Interviewer: The target is thymidylate synthase, with this sequence: MYLSSLFDNSTDYSGQGVDQLQRVIDTIKTNPDDRRIIMCAWNPRDLPLMALPPCHALCQFYVVNSELSCQLYQRSGDMGLGVPFNIASYALLTYMIAHITGLKPGDFIHTLGDAHVYLNHIEPLKIQLQREPRPFPKLKILRKVEKIDDFKAEDFQIEGYNPHPTIKMEMAV

The starting minibinder is: MEYLQFNNPEDQKEALKLMQNIYTAAGPGMPRMKQVFVFPDRDIIIESDDDDGKVKLTVIEKL

Folding the sequences together gives this model.
Amino acid sequence: MYLSSLFDNSTDYSGQGVDQLQRVIDTIKTNPDDRRIIMCAWNPRDLPLMALPPCHALCQFYVVNSELSCQLYQRSGDMGLGVPFNIASYALLTYMIAHITGLKPGDFIHTLGDAHVYLNHIEPLKIQLQREPRPFPKLKILRKVEKIDDFKAEDFQIEGYNPHPTIKMEMAV
Amino acid sequence: MEYLQFNNPEDQKEALKLMQNIYTAAGPGMPRMKQVFVFPDRDIIIESDDDDGKVKLTVIEKL
């Protein structure tokens, strides 16, 4: 997973995605009770819809009982590829911000209007639905990181990761 | 493309299992995970328990 895809919102607004994220972090540190900790996000994994990427996701953070929570709202989402990627990406981001701000991770809420499936994903998803669910993996951050840009891939460890075999091999056309 | 409606108990059971598998495969699980599917006439809410990762489904009708 490339962190740059979470922070790069638009070619027309160089640095604006980074500015939004740093503003969110600064607000969480200085005024965690702020009710407007909101950033606009773009999901590059929606490649079949790409022309110029519009802002299509709204991400709100909030702090309660020293827990950092995130709500990701999307008007539309592809359950085969886009939604799993969005959930993983924004949950990871929430862990990272919680680490930097001295908070614990709290709730992750994904709110979706138009849930859909592309036709070529129907059979792979039917296979996935036959599988038994497994325990959720947990994230561990292996060193103290103070700035969001200082995270490296080796800083993360996923514990308890026991997924079923990758469906991609079974979805080859 | 097919829009998902989850409008009967069997489709809702499949949504529950789909979300359990997504949470497992997507990587790090936060202590409480919640998926909300928004429809004009209802919300379908799938949420995990903090301690054991069990998920439950709730349907909220909008009158």
């Amino acid at each position: 997973m490339y962190l740059s895809s979470l922070f790069d919102n638009s070619t027309d607004y160089s640095g604006q995605g980074v500015d939004q994220l740093q503003r969110v972090i600064d607000t969480i540190k200085t005024n965690p009770d702020d009710r407007r900790i909101i950033m606009c996000a773009w999901n590059p994994r929606d490649l079949p819809l790409m022309a110029l990427p519009p802002c299509h996701a709204l991400c709100q953070f909030y702090v309660v009982n020293s827990e950092l929570s995130c709500q990701l709202y999307q008007r539309s989402g592809d359950m085969g590829l886009g939604v799993p990627f969005n959930i993983a990406s924004y949950a990871l981001l929430t862990y990272m911000i919680a680490h930097i701000t001295g908070l614990k991770p709290g709730d992750f809420i994904h709110t979706l209007g138009d849930a859909h499936v592309y036709l070529n994903h129907i059979e792979p998803l039917k296979i996935q639905l036959q599988r038994e669910p497994r325990p959720f993996p947990k994230l561990k951050i292996l060193r103290k990181v103070e700035k969001i840009d200082d995270f490296k891939a080796e800083d993360f460890q996923i514990e308890g990761y026991n997924p079923h075999p990758t469906i991609k091999m079974e979805m080859a056309v | 493309m097919e829009y998902l409606q989850f409008n009967n108990p069997e489709d809702q059971k499949e949504a529950l299992k789909l979300m359990q598998n997504i949470y497992t495969a997507a990587g790090p699980g936060m202590p409480r995970m919640k998926q909300v599917f928004v429809f004009p006439d209802r919300d379908i809410i799938i949420e995990s328990d903090d301690d054991d990762g069990k998920v439950k489904l709730t349907v909220i009708e909008k009158l």

Designer: All structures and binding effects here are computed, and none is measured.

Interviewer: The first candidate makes Asn21→Gln and Thr24→Gln in the binder's helix, where the old residues hydrogen-bond to the backbone of target Gln128 and Arg134, respectively. Is it a better or worse binder?

Designer: Worse, the predictions say. Gln24 keeps its bond, but Gln21 switches to target Arg131, and binder Glu14 and Lys17 stop packing against target Leu129. The longer side chains may unseat the helix.

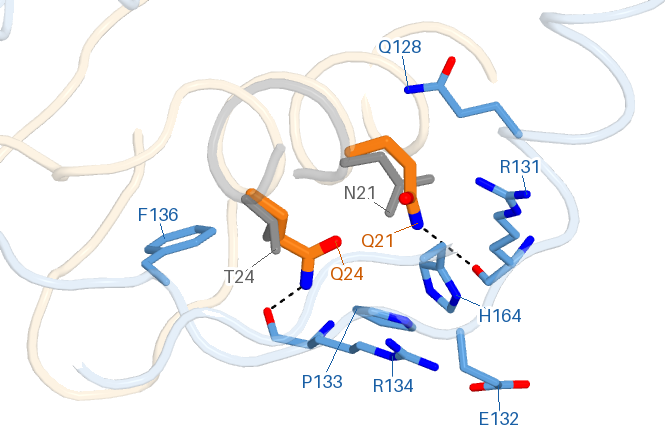
Asn21→Gln and Thr24→Gln near target Gln128, Arg131 and Arg134, with old side chains gray, new ones orange and target residues blue. These views use one predicted model apiece and draw its polar contacts as dashes; the text follows the consensus of the predictions, so the two can differ.

Interviewer: Take Met30→Leu and Pro31→Ala in a binder loop. The methionine nestles among target Ala91, Thr94, Tyr95, Pro105, Gly106 and Phe108, and the proline touches Pro105. Less or more avid binding?

Designer: Far less avid, as modelled. Leu30 keeps only Ala91, and Ala31 grazes Tyr95. Branched leucine probably lacks methionine's reach, and losing proline may loosen the loop.

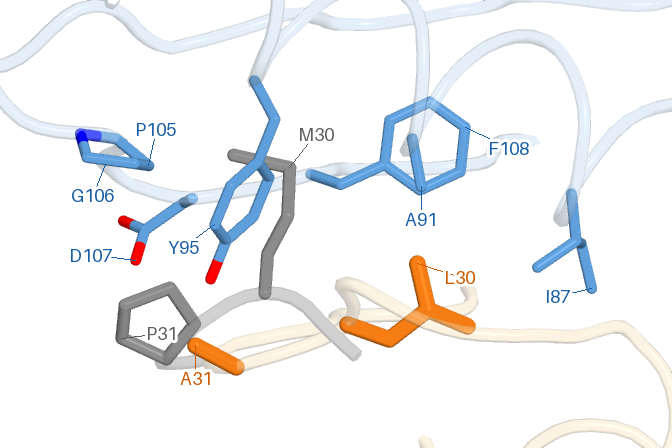
Met30→Leu and Pro31→Ala near target Ala91, Tyr95 and Pro105.

Interviewer: Consider Asn21→His, Ile22→Val and Gly27→Phe. Asn21 bonds to target Gln128, Ile22 rests on target Pro84, and loop residue Gly27 brushes target Pro137. True or false: these favor binding.

Designer: False; they are predicted to disfavor it. His21 bonds to both Gln128 and Arg131, Val22 keeps Pro84, and Phe27 reaches target Tyr2, Leu3 and Ile158. However, binder Glu2 loses its backbone bond to target Val117, so the added bulk may disturb the fit elsewhere.

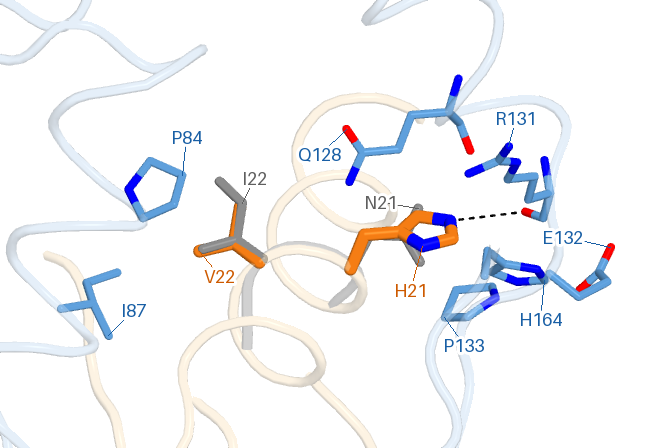
Asn21→His and Ile22→Val near target Pro84, Gln128 and Arg131.

Interviewer: Do Glu14→Asp and Gln20→Val, at helix positions touching target Leu129 and Pro133, weaken or strengthen binding?

Designer: They greatly weaken predicted binding. Both contacts survive, but the binder's N-terminus changes its backbone pairing with the target. Aspartate and valine suit helices poorly, which could contribute.

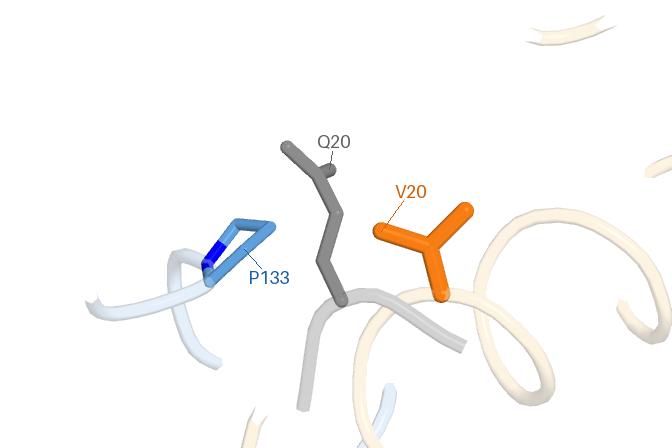
Gln20→Val beside target Pro133.

Interviewer: What about Asn21→His with Thr24→Ile, replacing the helix residues bonded to target Gln128 and Arg134? Better or worse?

Designer: Much worse, by prediction. His21 again bonds to Gln128 and Arg131. Ile24 lies against target Pro133, Arg134 and Phe136, but its side chain cannot hydrogen-bond. Binder Leu4 also loses target Ala115, so the helix's extra packing may come at a cost elsewhere.

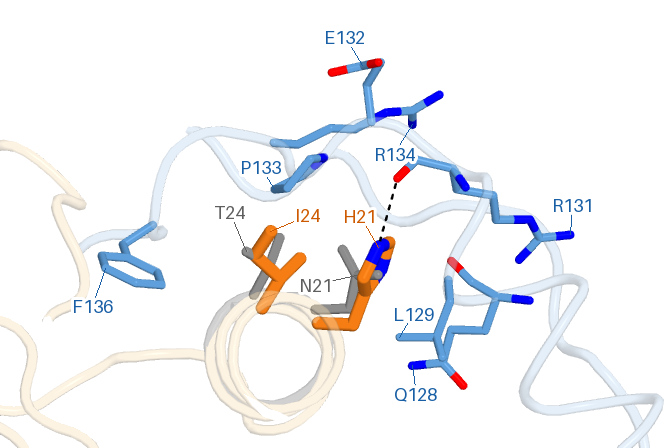
Asn21→His and Thr24→Ile near target Gln128, Arg134 and Phe136.

Interviewer: Now Pro31→Tyr and Arg32→Met. Pro31 touches target Pro105, while Arg32, in the binder's first strand, forms salt bridges with target Glu67 and Asp107. Less or more avid?

Designer: Far less avid in the prediction, which finds no reliable bound arrangement. Removing the charge that complements that acidic patch is a plausible cause, as is reshaping the loop.

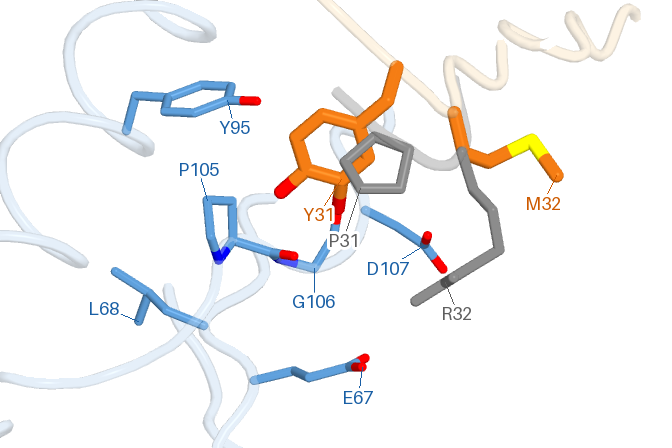
Pro31→Tyr and Arg32→Met near target Glu67, Pro105 and Asp107.

Interviewer: Asp50→Thr lies in a binder loop and Ile60→Val in the third strand, and neither old residue consistently touches the target. True or false: they favor binding.

Designer: True, as computed, and this becomes the working design. Thr50 meets target Phe136, while Val60 makes no lasting contact. Neutral threonine probably suits that aromatic ring better than aspartate, although neither change is tested alone.

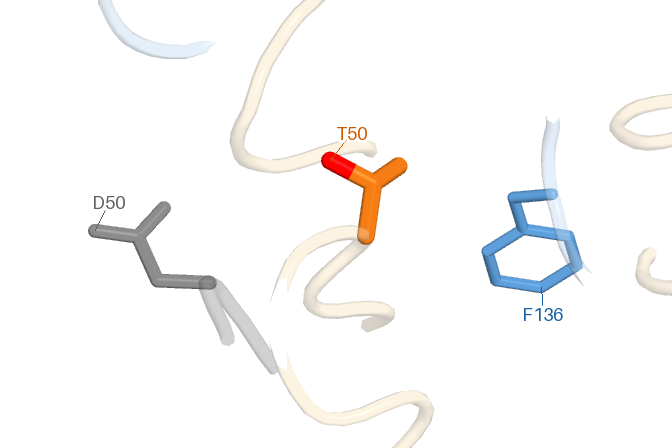
Asp50→Thr beside target Phe136, with the old binder overlaid on the new pose.

Interviewer: Then come Glu2→His, Gly29→Lys and Phe37→Met. N-terminal Glu2 touches target Val117 and Ile122, loop residue Gly29 skims target Tyr95 and Pro137, and strand residue Phe37 covers target Met79, Leu112 and Ala115. Is binding weakened or strengthened?

Designer: Sharply weakened, in the model. His2 trades Ile122 for Leu119, and Lys29 adds backbone bonds to Tyr95 and Pro137, but Met37 loses Met79. That hydrophobic patch may prefer a broad ring.

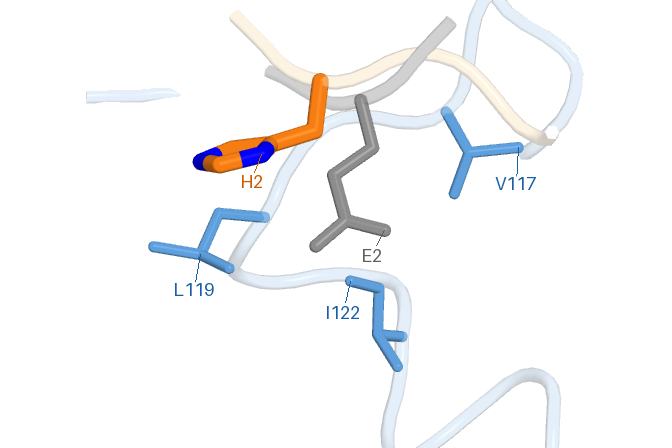
Glu2→His near target Val117, Leu119 and Ile122.

Interviewer: Try Asn21→Gln with Gln35→Glu. Asn21 bonds to target Gln128, and strand residue Gln35 to both the backbone and side chain of target His110. Better or worse?

Designer: It is expected to bind worse. Gln21 again switches its bond to target Arg131, and Glu35 loses the backbone bond, probably because glutamate lacks the amide's hydrogen donor.

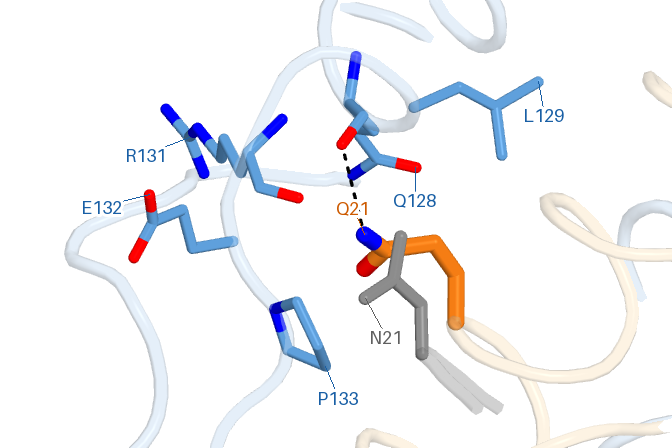
Asn21→Gln near target Gln128 and Arg131.

Interviewer: With Gly29→Trp and Lys34→Ile, the glycine lightly touches target Tyr95 and Pro137, while the lysine pairs its backbone with target Phe108 and His110 and leans on Ile109. Less or more avid?

Designer: Predicted binding is far less avid. Trp29 gains target Ala88, packs against Pro137 and bonds to Tyr95, while Ile34 keeps the lysine's contacts. These contacts don't explain the drop; perhaps the loop needs glycine's flexibility.

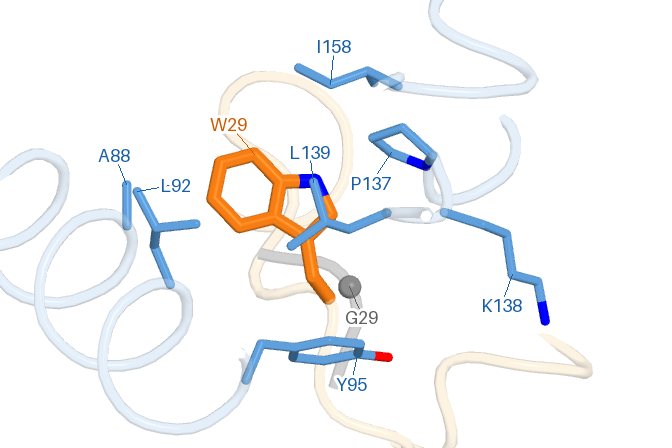
Gly29→Trp near target Ala88, Tyr95 and Pro137.

Interviewer: Ile22→Val and Met33→Gln replace a helix residue on target Pro84 and a strand residue on target Phe108. True or false: they favor binding.

Designer: False; the model strongly disfavors them. Val22 moves to target Met79, and Gln33 only grazes target Ile87 and Phe108. A smaller side chain and a more polar one likely cover this hydrophobic surface poorly.

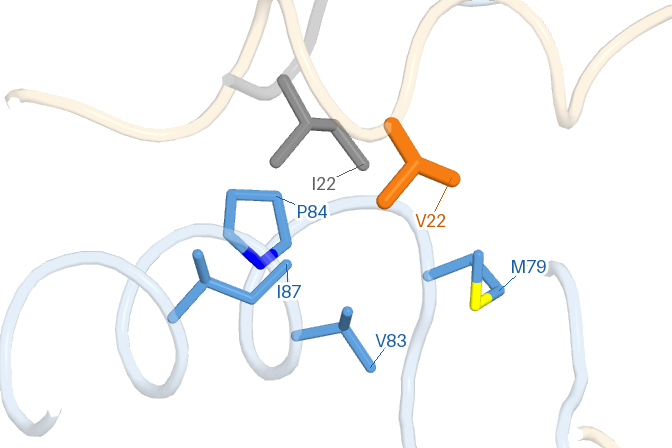
Ile22→Val near target Met79 and Pro84.

Interviewer: Thr24→Gln, Ala26→Asp and Pro28→Leu span the helix end and following loop. Thr24 bonds to target Arg134 and touches Pro163; Ala26 and Pro28 sit on target Ala88 and Ala91. Do they weaken or strengthen binding?

Designer: They strengthen predicted binding, and all three join the working design. Gln24 gives up the bond but packs against target Arg134 and Phe136, and Asp26 adds target Pro84. Leu28 adds target Leu92, and the backbone at binder positions 28 and 29 bonds to target Tyr95, Pro137 and Leu139. Replacing proline frees a backbone NH, which may help, but no single change can be credited.

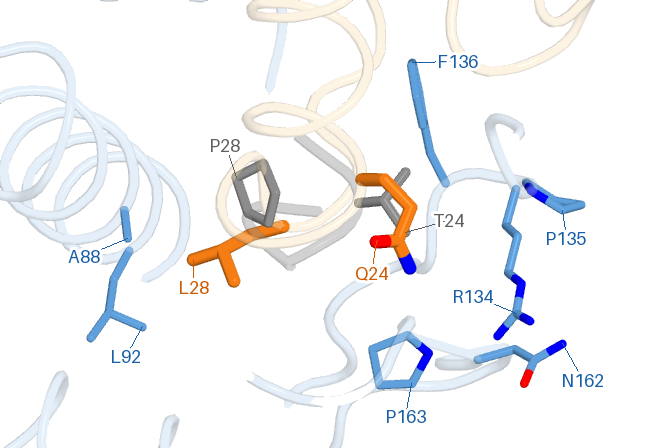
Thr24→Gln and Pro28→Leu near target Leu92, Arg134 and Phe136.

Interviewer: Arg32→Lys, Val36→Trp and Val38→Ser alter the first strand. The arginine bridges target Glu67 and Asp107, and both valines pair with target Leu112's backbone, Val36 also touching Thr111. Better or worse?

Designer: Far worse, as computed. The backbone pairing holds, but Lys32 loses both salt bridges. Charge alone may be insufficient without arginine's forked tip, though replacing the valines could also destabilize the strand.

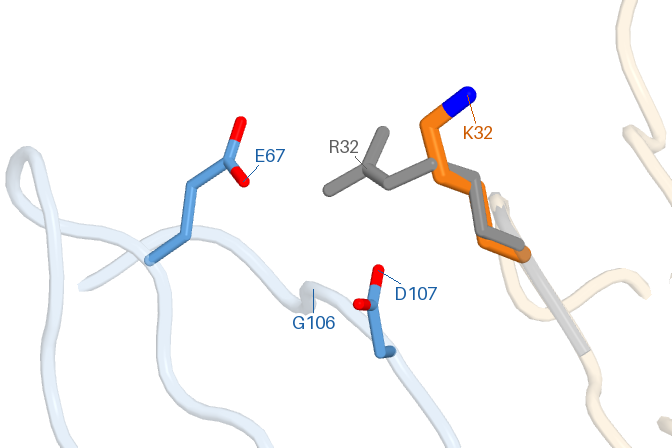
Arg32→Lys near target Glu67 and Asp107.

Interviewer: Consider Lys17→Ile, Gly27→Lys and Gln35→Val. Helix residue Lys17 brushes target Leu129, Gly27 skims target Ile87 and Ala91, and Gln35 bonds to target His110. Less or more avid?

Designer: Much less avid, by prediction, and the binder shifts position. Ile17 packs against Leu129 and Lys27 against target Pro84, but Val35 loses the His110 bonds. Those may help hold the strand in place.

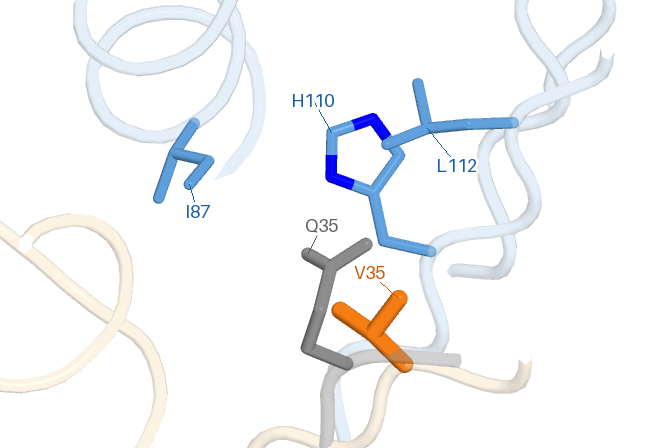
Gln35→Val near target His110.

Interviewer: Take Glu2→Asp, Tyr23→Ser and Arg32→Leu. Glu2 contacts target Val117, Leu119 and Ile122, helix residue Tyr23 rests on target Phe136, and Arg32 bridges the acidic pair. True or false: these favor binding.

Designer: False; predicted binding falls steeply. Asp2 has no stable contact, Ser23 still touches Phe136, and Leu32 forms no salt bridges. This again suggests that arginine matters, though the loosened N-terminus may share responsibility.

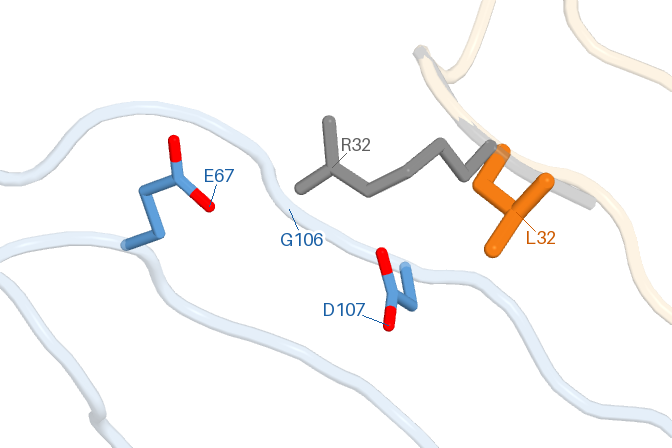
Arg32→Leu near target Glu67 and Asp107.

Interviewer: Do Glu14→Gln and Leu28→Val weaken or strengthen binding? Glu14 touches target Leu129, while Leu28 covers target Ala91 and Leu92 and bonds to Tyr95 and Leu139.

Designer: Neither; predicted binding is about the same, so the working design stays. Gln14 only grazes Leu129. Val28 loses the bonds but packs against all four of leucine's partners, which may compensate.

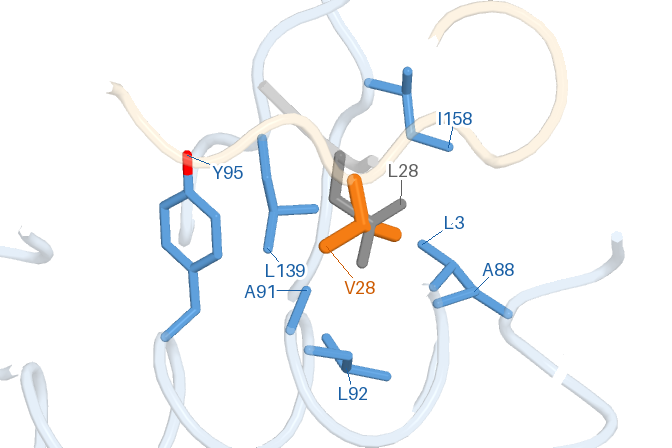
Leu28→Val near target Ala91, Leu92, Tyr95 and Leu139.

Interviewer: Which design is best overall?

Designer: The one carrying Thr24→Gln, Ala26→Asp, Pro28→Leu, Asp50→Thr and Ile60→Val. It is predicted to bind far better than the start, with a confidently modelled interface: MEYLQFNNPEDQKEALKLMQNIYQADGLGMPRMKQVFVFPDRDIIIESDTDDGKVKLTVVEKL

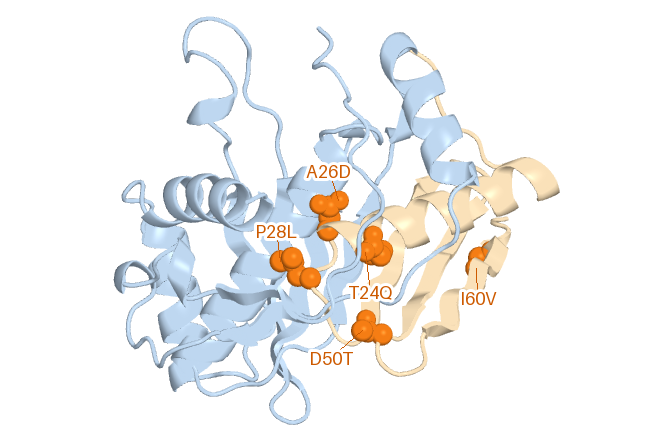
The final complex, with the target pale blue, the binder pale orange and changed side chains as orange spheres.

Interviewer: What does this target want from a binder?

Designer: The predictions favor backbone pairing: binder positions 32, 34, 36 and 38 along target Phe108 to Leu112, and positions 2 and 4 with target Val117 and Ala115. They favor arginine at binder position 32 for the acidic pair, and amides at 21 and 35 for target Gln128 and His110. Hydrophobic surfaces seem best served by the binder's Ile22, Met30, Met33 and Phe37, with leucine or valine at 28 and uncharged residues at 24 and 50 beside target Phe136.

Every candidate that replaces binder Asn21, Gly27, Gly29, Pro31 or Arg32 fares worse in the predictions, so such changes look best avoided, as do new contacts that disturb the backbone pairing. Because the changes come in groups, each preference remains an inference.